# Side-chain substitutions in a nanobody designed against a DUF7455 protein

The target is a DUF7455 domain-containing protein from Actinomycetes.

Target sequence: MTTTASPDLTASALTAADRCDACGAQGYVRVLMDAGELIFCAHHARKHAETIDRVATHVHDETSKLYEPESAEA

Starting nanobody, numbered sequentially like the target and not by an antibody scheme: QVQLQESGGGLVQPGGSLRLSCAASGTGFNSDFAGWYRQAPGKERELVASILLFGRINYAESVEGRFTISRDNVKNTLYLQMNSLKPEDTAMYYCRDALYDSWGQGTQVTVSS

This is the structural model for those sequences.
Amino acid sequence: MTTTASPDLTASALTAADRCDACGAQGYVRVLMDAGELIFCAHHARKHAETIDRVATHVHDETSKLYEPESAEA
Amino acid sequence: QVQLQESGGGLVQPGGSLRLSCAASGTGFNSDFAGWYRQAPGKERELVASILLFGRINYAESVEGRFTISRDNVKNTLYLQMNSLKPEDTAMYYCRDALYDSWGQGTQVTVSS
């Protein structure tokens, strides 16, 4: 969709500053919509997967990083 | 199915305020993916403000600090409080429910001396 002229740069890597909008844990999934974005930890990304599929124009998923040093989540 | 109806638009002088409302009919407006958009003649439709899941709120830079989006949880009614209105805010304003991909028909806001 071209309803905005924004560049597509915000689909890039998540950092420790990117917090899950549900619980505040480190974000591993960024969901883009024309109405903005949401960030999820892996748990809440799974919990809301059907909703994400319905609303997202793009999903940037870094949950593969959970098999590295920081795999614990609440 | 959600059918959306905007209200509250009108003619207002610069510096004035308006409050837009968006009410749903049919199955109810119980979406956590609601927003206000606007389109001025000859311009692309742009996001003005949104409330997303968990209460995440977004504003366009051009309206931040002047507009406030809110929601009445009892009525599932979406509001846009527009303060310090400027002529560049003149546009047709639409509410949207992204979960159902539903749009209202629009309410005109005109800011003019």

Every structure and effect reported here is a computed prediction, not a measurement.

1. It seems that A34->V/A98->D/L99->T, placed in the starting design, is unfavorable to predicted binding. In the binder's CDR3, L99 rests against target R54 and makes a backbone hydrogen bond to it, whereas T99 holds no steady contact. Binder position 98 trades a slight touch on target V55 for one on A35, and position 34 in CDR1 stays off the interface. The lost hold on R54 may matter, but the three effects cannot be separated. The starting design remains the incumbent, the best design so far.

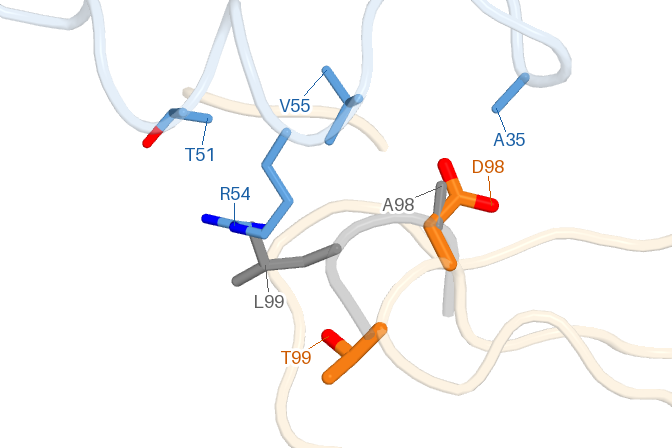
L99->T and A98->D near target A35, T51, R54 and V55, with old side chains gray, new ones orange and target residues blue. Each close-up shows one of several predicted models, with close polar atoms joined by dashes; the text goes by what most predictions agree on, which may be fewer bonds.

2. For the L53->G mutant, predicted affinity falls relative to the incumbent. Binder L53, in CDR2, lies against target L38, F40 and H48, where a strand and a helix offer a largely nonpolar surface. Glycine has no side chain to cover this patch and also loosens the backbone, either of which could explain why the mutant has no reliable pose.

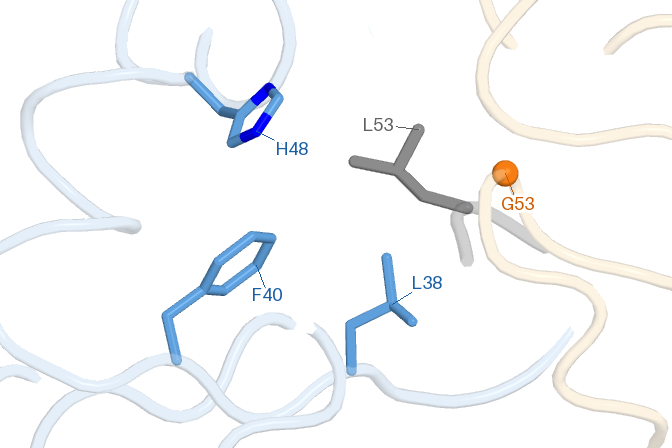
L53->G laid onto the incumbent's pose, beside target L38, F40 and H48.

3. Swapped into the incumbent, F33->A severely impairs modelled binding. Binder F33, in CDR1, spans target M33 and L38 on the strands and T51 and V55 on a helix. With alanine, the complex cannot be placed with confidence. A methyl group is probably too small to cover this hydrophobic surface.

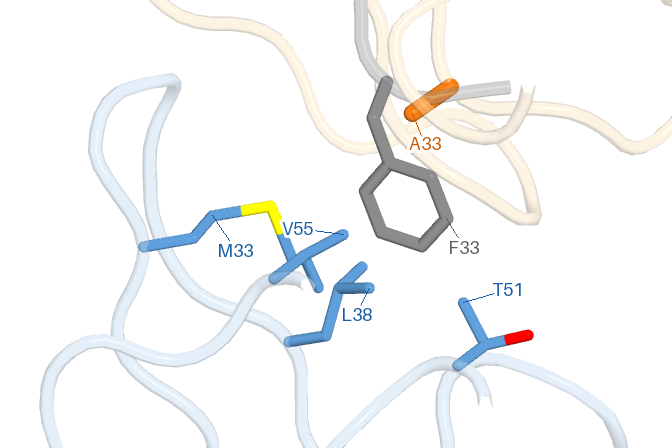
F33->A with target M33, L38, T51 and V55.

4. The combination F33->Y/R56->L/R96->L appears strongly unfavorable to predicted binding. The leucines remove two salt bridges, from binder R56 to target D21 and from binder R96 to target D34, while tyrosine adds a hydroxyl to a ring that sits among mostly nonpolar groups. No dependable pose results. Leaving both aspartates without partners is a plausible cost, though no single substitution can be blamed.

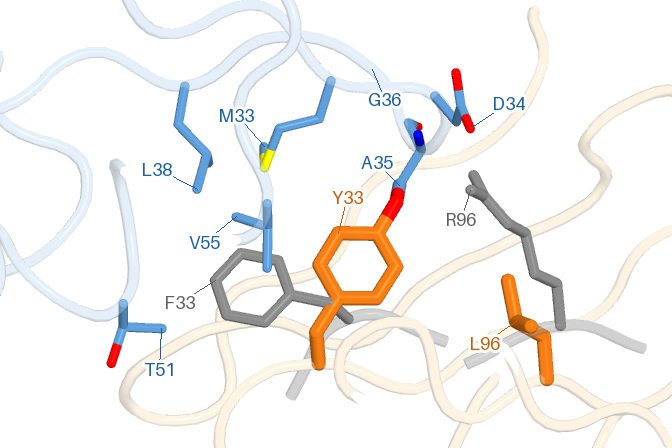
F33->Y and R96->L with target M33, D34, L38, T51 and V55.

5. For the F54->W mutant, computed affinity stays about level. Tryptophan at this CDR2 position meets the same target residues as phenylalanine: D21, A22, F40 and H48. Elsewhere, binder Y37 gains packing against target D34, and binder L53 loses it against target L38. The site seems to accept either aromatic ring, and the incumbent keeps F54.

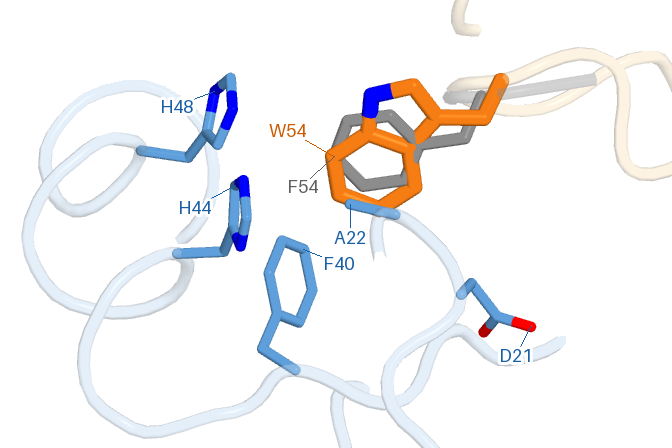
F54->W with target D21, A22, F40, H44 and H48.

6. Introduced together, S50->N/L53->A/N58->G greatly weakens predicted binding. In the incumbent, S50 sits against target A35 and hydrogen bonds to its backbone, L53 covers the patch around target F40, and N58 grazes target A35 and G36. The mutant's pose is uncertain. Shortening L53 probably contributes, as in mutant 2, but the other two CDR2 substitutions may add to the damage.

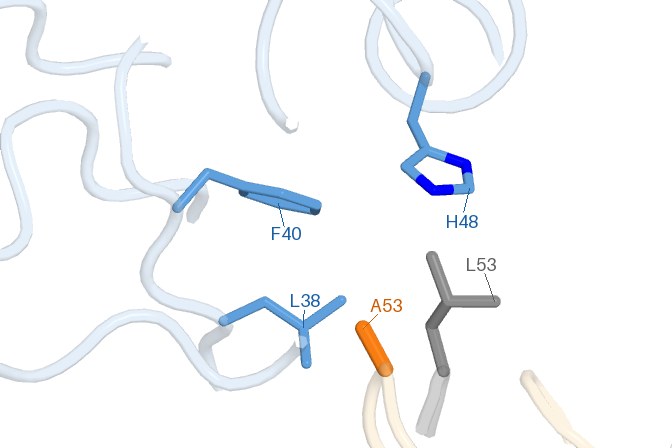
L53->A laid onto the incumbent's pose, beside target L38, F40 and H48.

7. It seems that F29->L/F33->I/L99->T is favorable to predicted binding, and this mutant becomes the incumbent. Binder I33 keeps the contacts with target M33 and V55 but gives up L38 and T51. Binder T99 only brushes target T51, R54 and V55, and position 29 has no steady contact before or after. These sparser contacts do not explain the gain, and no one substitution can take the credit. They do suggest that a branched aliphatic group can serve in place of the ring at binder position 33.

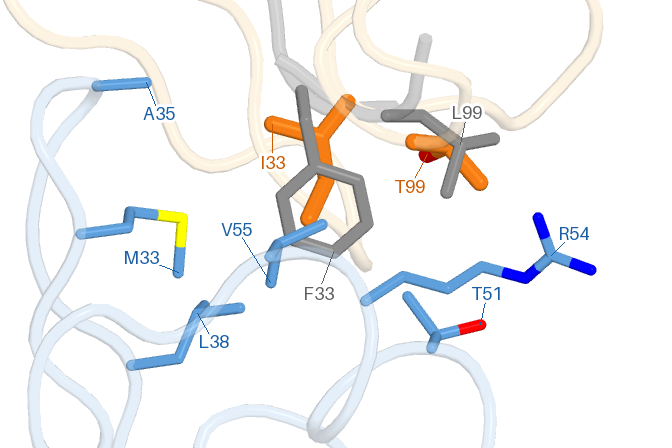
F33->I and L99->T with target M33, L38, T51, R54 and V55.

8. For the A98->D mutant, predicted affinity rises, and the substitution is carried forward. Binder A98 grazes target V55, while D98 also reaches target D34 and A35, all lightly. Such contacts offer no clear cause, especially with a like charge nearby, so an effect on CDR3 conformation is possible. The incumbent now holds two of the three substitutions of mutant 1, which casts suspicion on A34->V there, although the backgrounds also differ at positions 29 and 33.

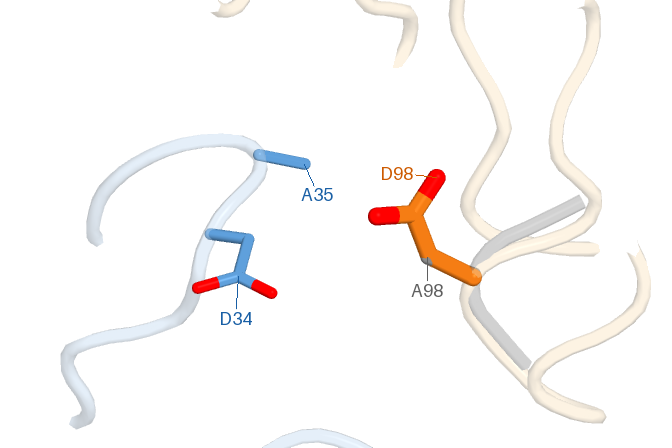
A98->D beside target D34 and A35.

9. Swapped into the incumbent, L53->W/D98->S/Y100->L sharply impairs modelled binding. Binder W53 retains target L38, F40 and H48 and adds T51. However, L100 loses the contact that binder Y100 makes with target R54, S98 merely skims target V55, and binder I33 no longer rests on that valine. A weaker hold on the target helix may outweigh anything the larger ring adds, though the effects are confounded.

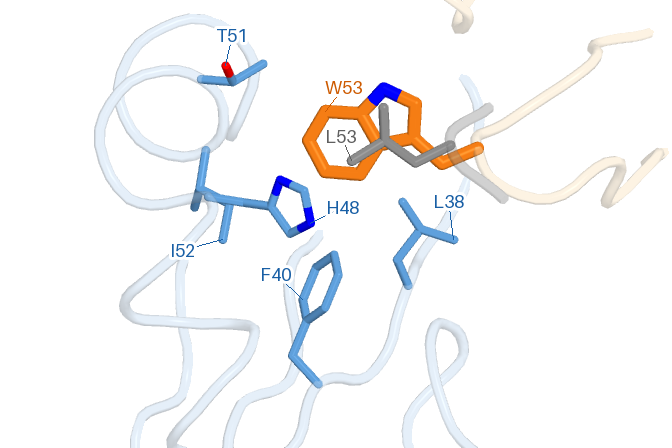
L53->W with target L38, F40, H48, T51 and I52.

10. Placed in the incumbent, D32->N appears inconsequential for predicted binding. Neither side chain at this CDR1 position makes a lasting contact with the target, so its charge probably matters little. Binder L53 loses its packing against target H48 without evident cost. The incumbent keeps D32.

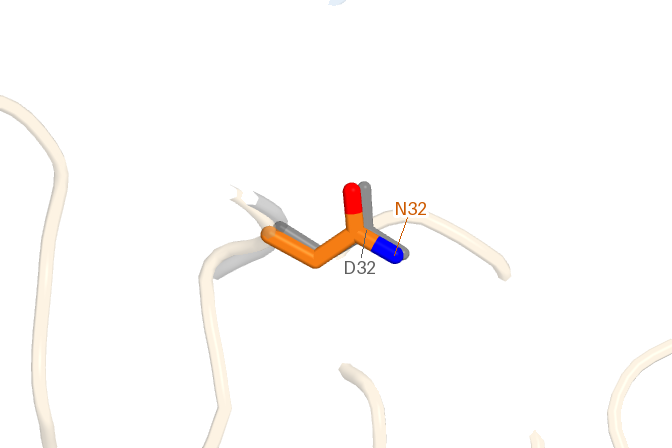
D32->N, with no target residue close enough to be drawn.

11. For the L53->R mutant, computed affinity falls steeply. The binder adopts a different pose, in which R53 lies against target A22 instead of L38, F40 and H48. Burying a charged guanidinium group on that largely nonpolar patch would be costly, which may be why the complex rearranges.

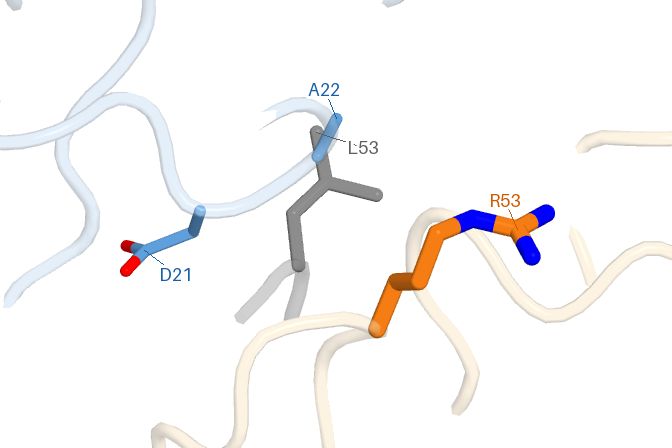
L53->R near target D21 and A22, with the old binder laid onto the new pose.

12. Introduced into the incumbent, D98->Y severely impairs predicted binding. Tyrosine turns light touches on target D34, A35 and V55 into full contacts and hydrogen bonds to the A35 backbone, while binder R56 gains a bond to the backbone of target E37. Against this, binder Y37 loses its packing with target D34, and binder Y100 with target R54. The bulky ring may make its own contacts at the expense of more useful ones.

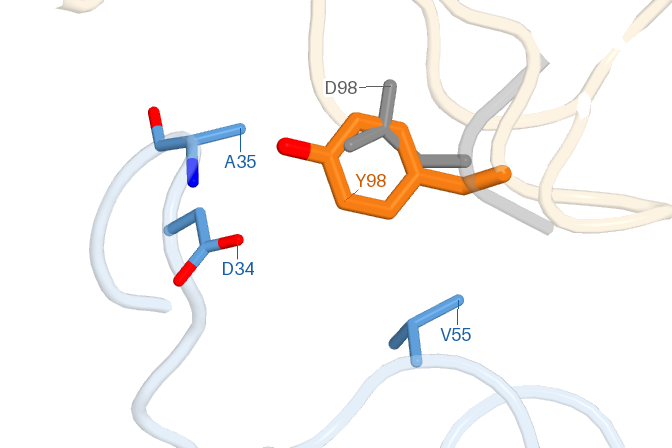
D98->Y with target D34, A35 and V55.

13. It seems that T99->F is unfavorable to modelled binding. Where binder T99 only skims the target helix, F99 presses against its T51 and R54, and binder Y100 loses its contact with that arginine. The same loss accompanies mutants 9 and 12, suggesting that the tyrosine is the more useful partner for target R54 and that large neighbors displace it.

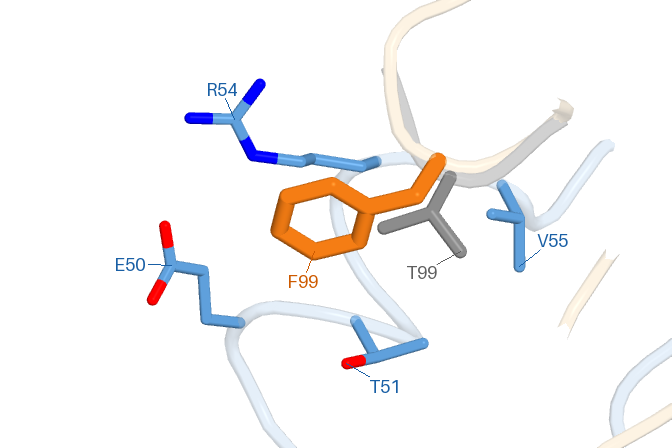
T99->F with target E50, T51, R54 and V55.

14. For F54->W, now made in the incumbent from mutant 8, predicted affinity again stays about level. Binder W54 keeps target D21, A22, F40 and H48 and extends to L38. The added contact brings no clear benefit, so phenylalanine probably covers the useful surface already, and it is retained.

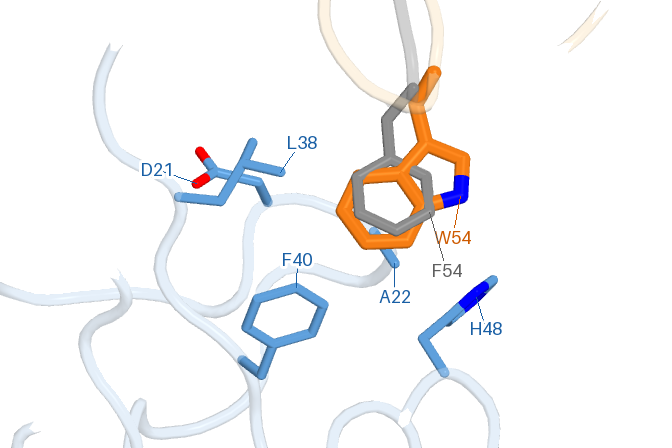
F54->W with target D21, A22, L38, F40 and H48.

15. Swapped into the incumbent, R56->K boosts predicted binding and is carried forward. Lysine at this CDR2 position preserves both the packing and the salt bridge with target D21. It gives up arginine's contact with target L38 and hydrogen bonds to the backbone of target E37. Its compact ammonium group may fit better between the carboxylate and the strand than the broad guanidinium does.

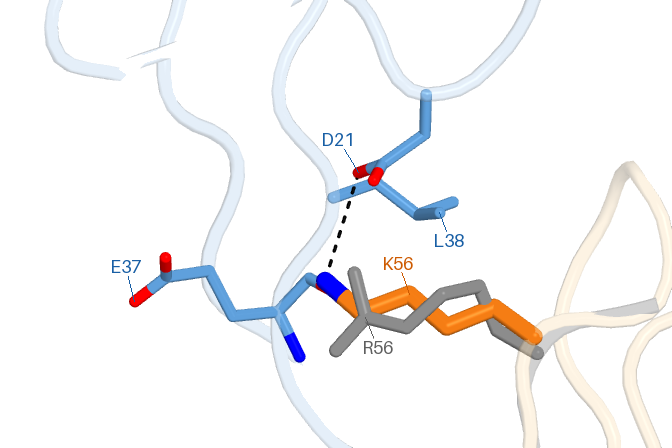
R56->K with target D21, E37 and L38.

16. The combination L52->S/L53->F/F54->M appears highly unfavorable to computed binding. Binder L52 lies across target A35, G36 and L38, whereas S52 scarcely reaches M33 and L38. Binder F53 keeps target F40 and H48 but loses L38, and M54 retains only target A22. Binder N58 also loses its hydrogen bond to the backbone of target A35. The likely cause is a general thinning of CDR2 packing, with each substitution's share unknown.

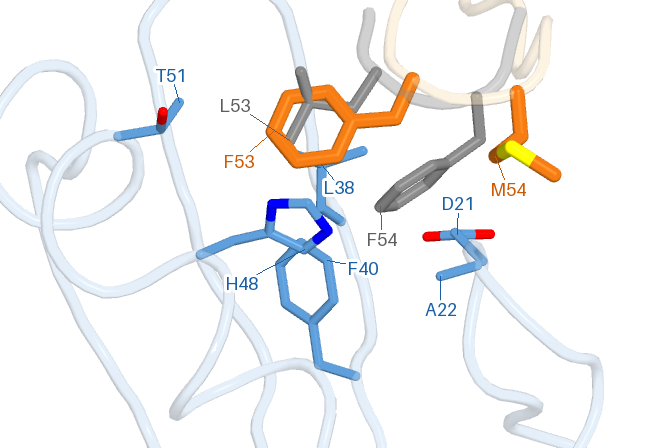
L53->F and F54->M with target D21, A22, L38, F40, H48 and T51.

17. For the F54->R mutant, predicted affinity drops far below the incumbent's. The pose changes, and the new arginine lies along target D21, A22 and C23, without phenylalanine's contacts to F40 and H48. Although target D21 is close, no salt bridge to this arginine appears. A positive charge seems a poor exchange for ring-to-ring packing here.

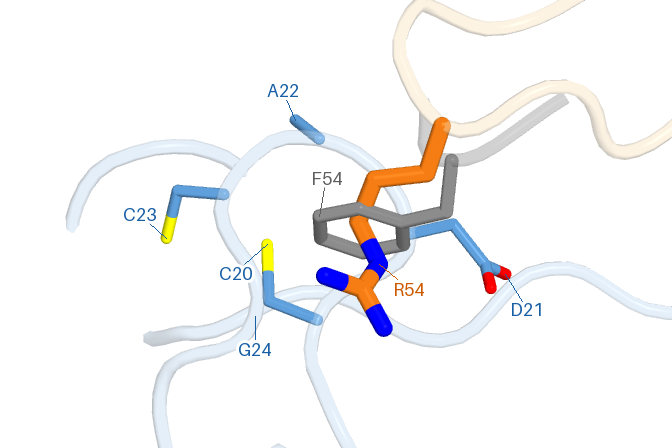
F54->R near target D21, A22 and C23, with the old binder laid onto the new pose.

18. Placed in the incumbent, F54->L impairs modelled binding. Binder L54 holds target A22 but loses D21, F40 and H48. Since tryptophan is tolerated, while leucine, arginine and the methionine of mutant 16 all miss the two target rings, the position appears to need a broad aromatic face beyond simple hydrophobicity.

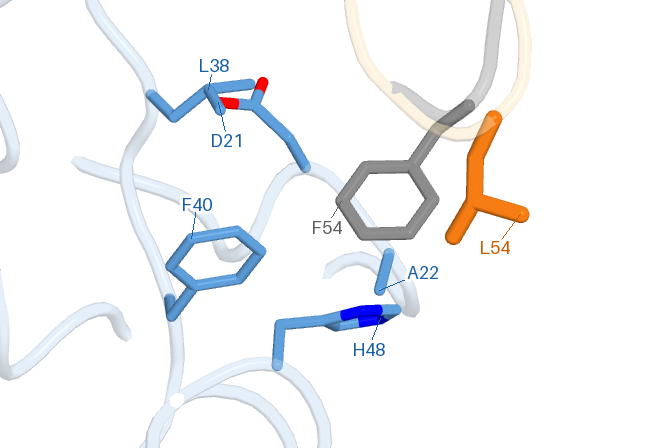
F54->L with target D21, A22, L38, F40 and H48.

19. It seems that S50->D is strongly unfavorable to predicted binding. Binder S50 fits closely against target A35 and hydrogen bonds to its backbone, and with aspartate no trustworthy pose emerges. A carboxylate is larger than a hydroxyl, costs more to bury and cannot donate a hydrogen bond, any of which could disrupt this close approach to the target loop.

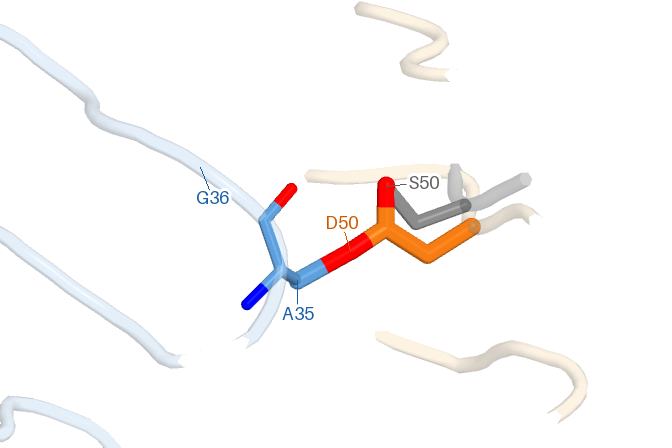
S50->D beside target A35 and G36.

The best design overall is mutant 15, which carries F29->L/F33->I/R56->K/A98->D/L99->T. Its complex is modelled with confidence, and its predicted binding is far better than that of the starting design.

Final sequence: QVQLQESGGGLVQPGGSLRLSCAASGTGLNSDIAGWYRQAPGKERELVASILLFGKINYAESVEGRFTISRDNVKNTLYLQMNSLKPEDTAMYYCRDDTYDSWGQGTQVTVSS

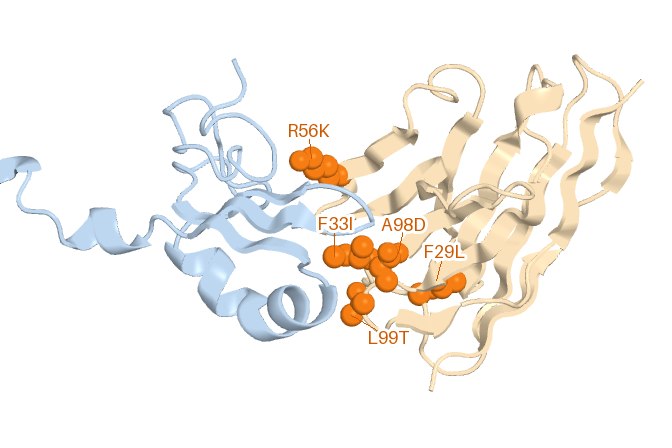
The final complex, with the target pale blue, the binder pale orange and side chains that differ from the start as orange spheres.

The predictions favor a binder whose CDR2 covers the target's nonpolar surface. Binder L52 lies over target A35, G36 and L38, and binder L53 over target L38, F40 and H48. Binder position 54 needs an aromatic ring, phenylalanine or tryptophan, to reach from target D21 and A22 to F40 and H48. In CDR1, position 33 calls for a substantial hydrophobic side chain, such as isoleucine, against target M33 and V55.

Polar contacts surround this core. Binder position 56 pairs with target D21, lysine being preferred to arginine, and binder R96 pairs with target D34. Binder Y37, S50 and N58 hydrogen bond to the backbone of target A35, which also rests against framework L47. In CDR3, the favored arrangement has aspartate at 98 and threonine at 99, both lightly engaged, with Y100 against target R54.

The predictions disfavor cutting back binder positions 33 or 53, placing arginine at 53 or 54 or aspartate at 50, and adding aromatic bulk at 98 or 99. A side chain that touches more of the target is not necessarily an improvement, particularly when its neighbors lose their own contacts.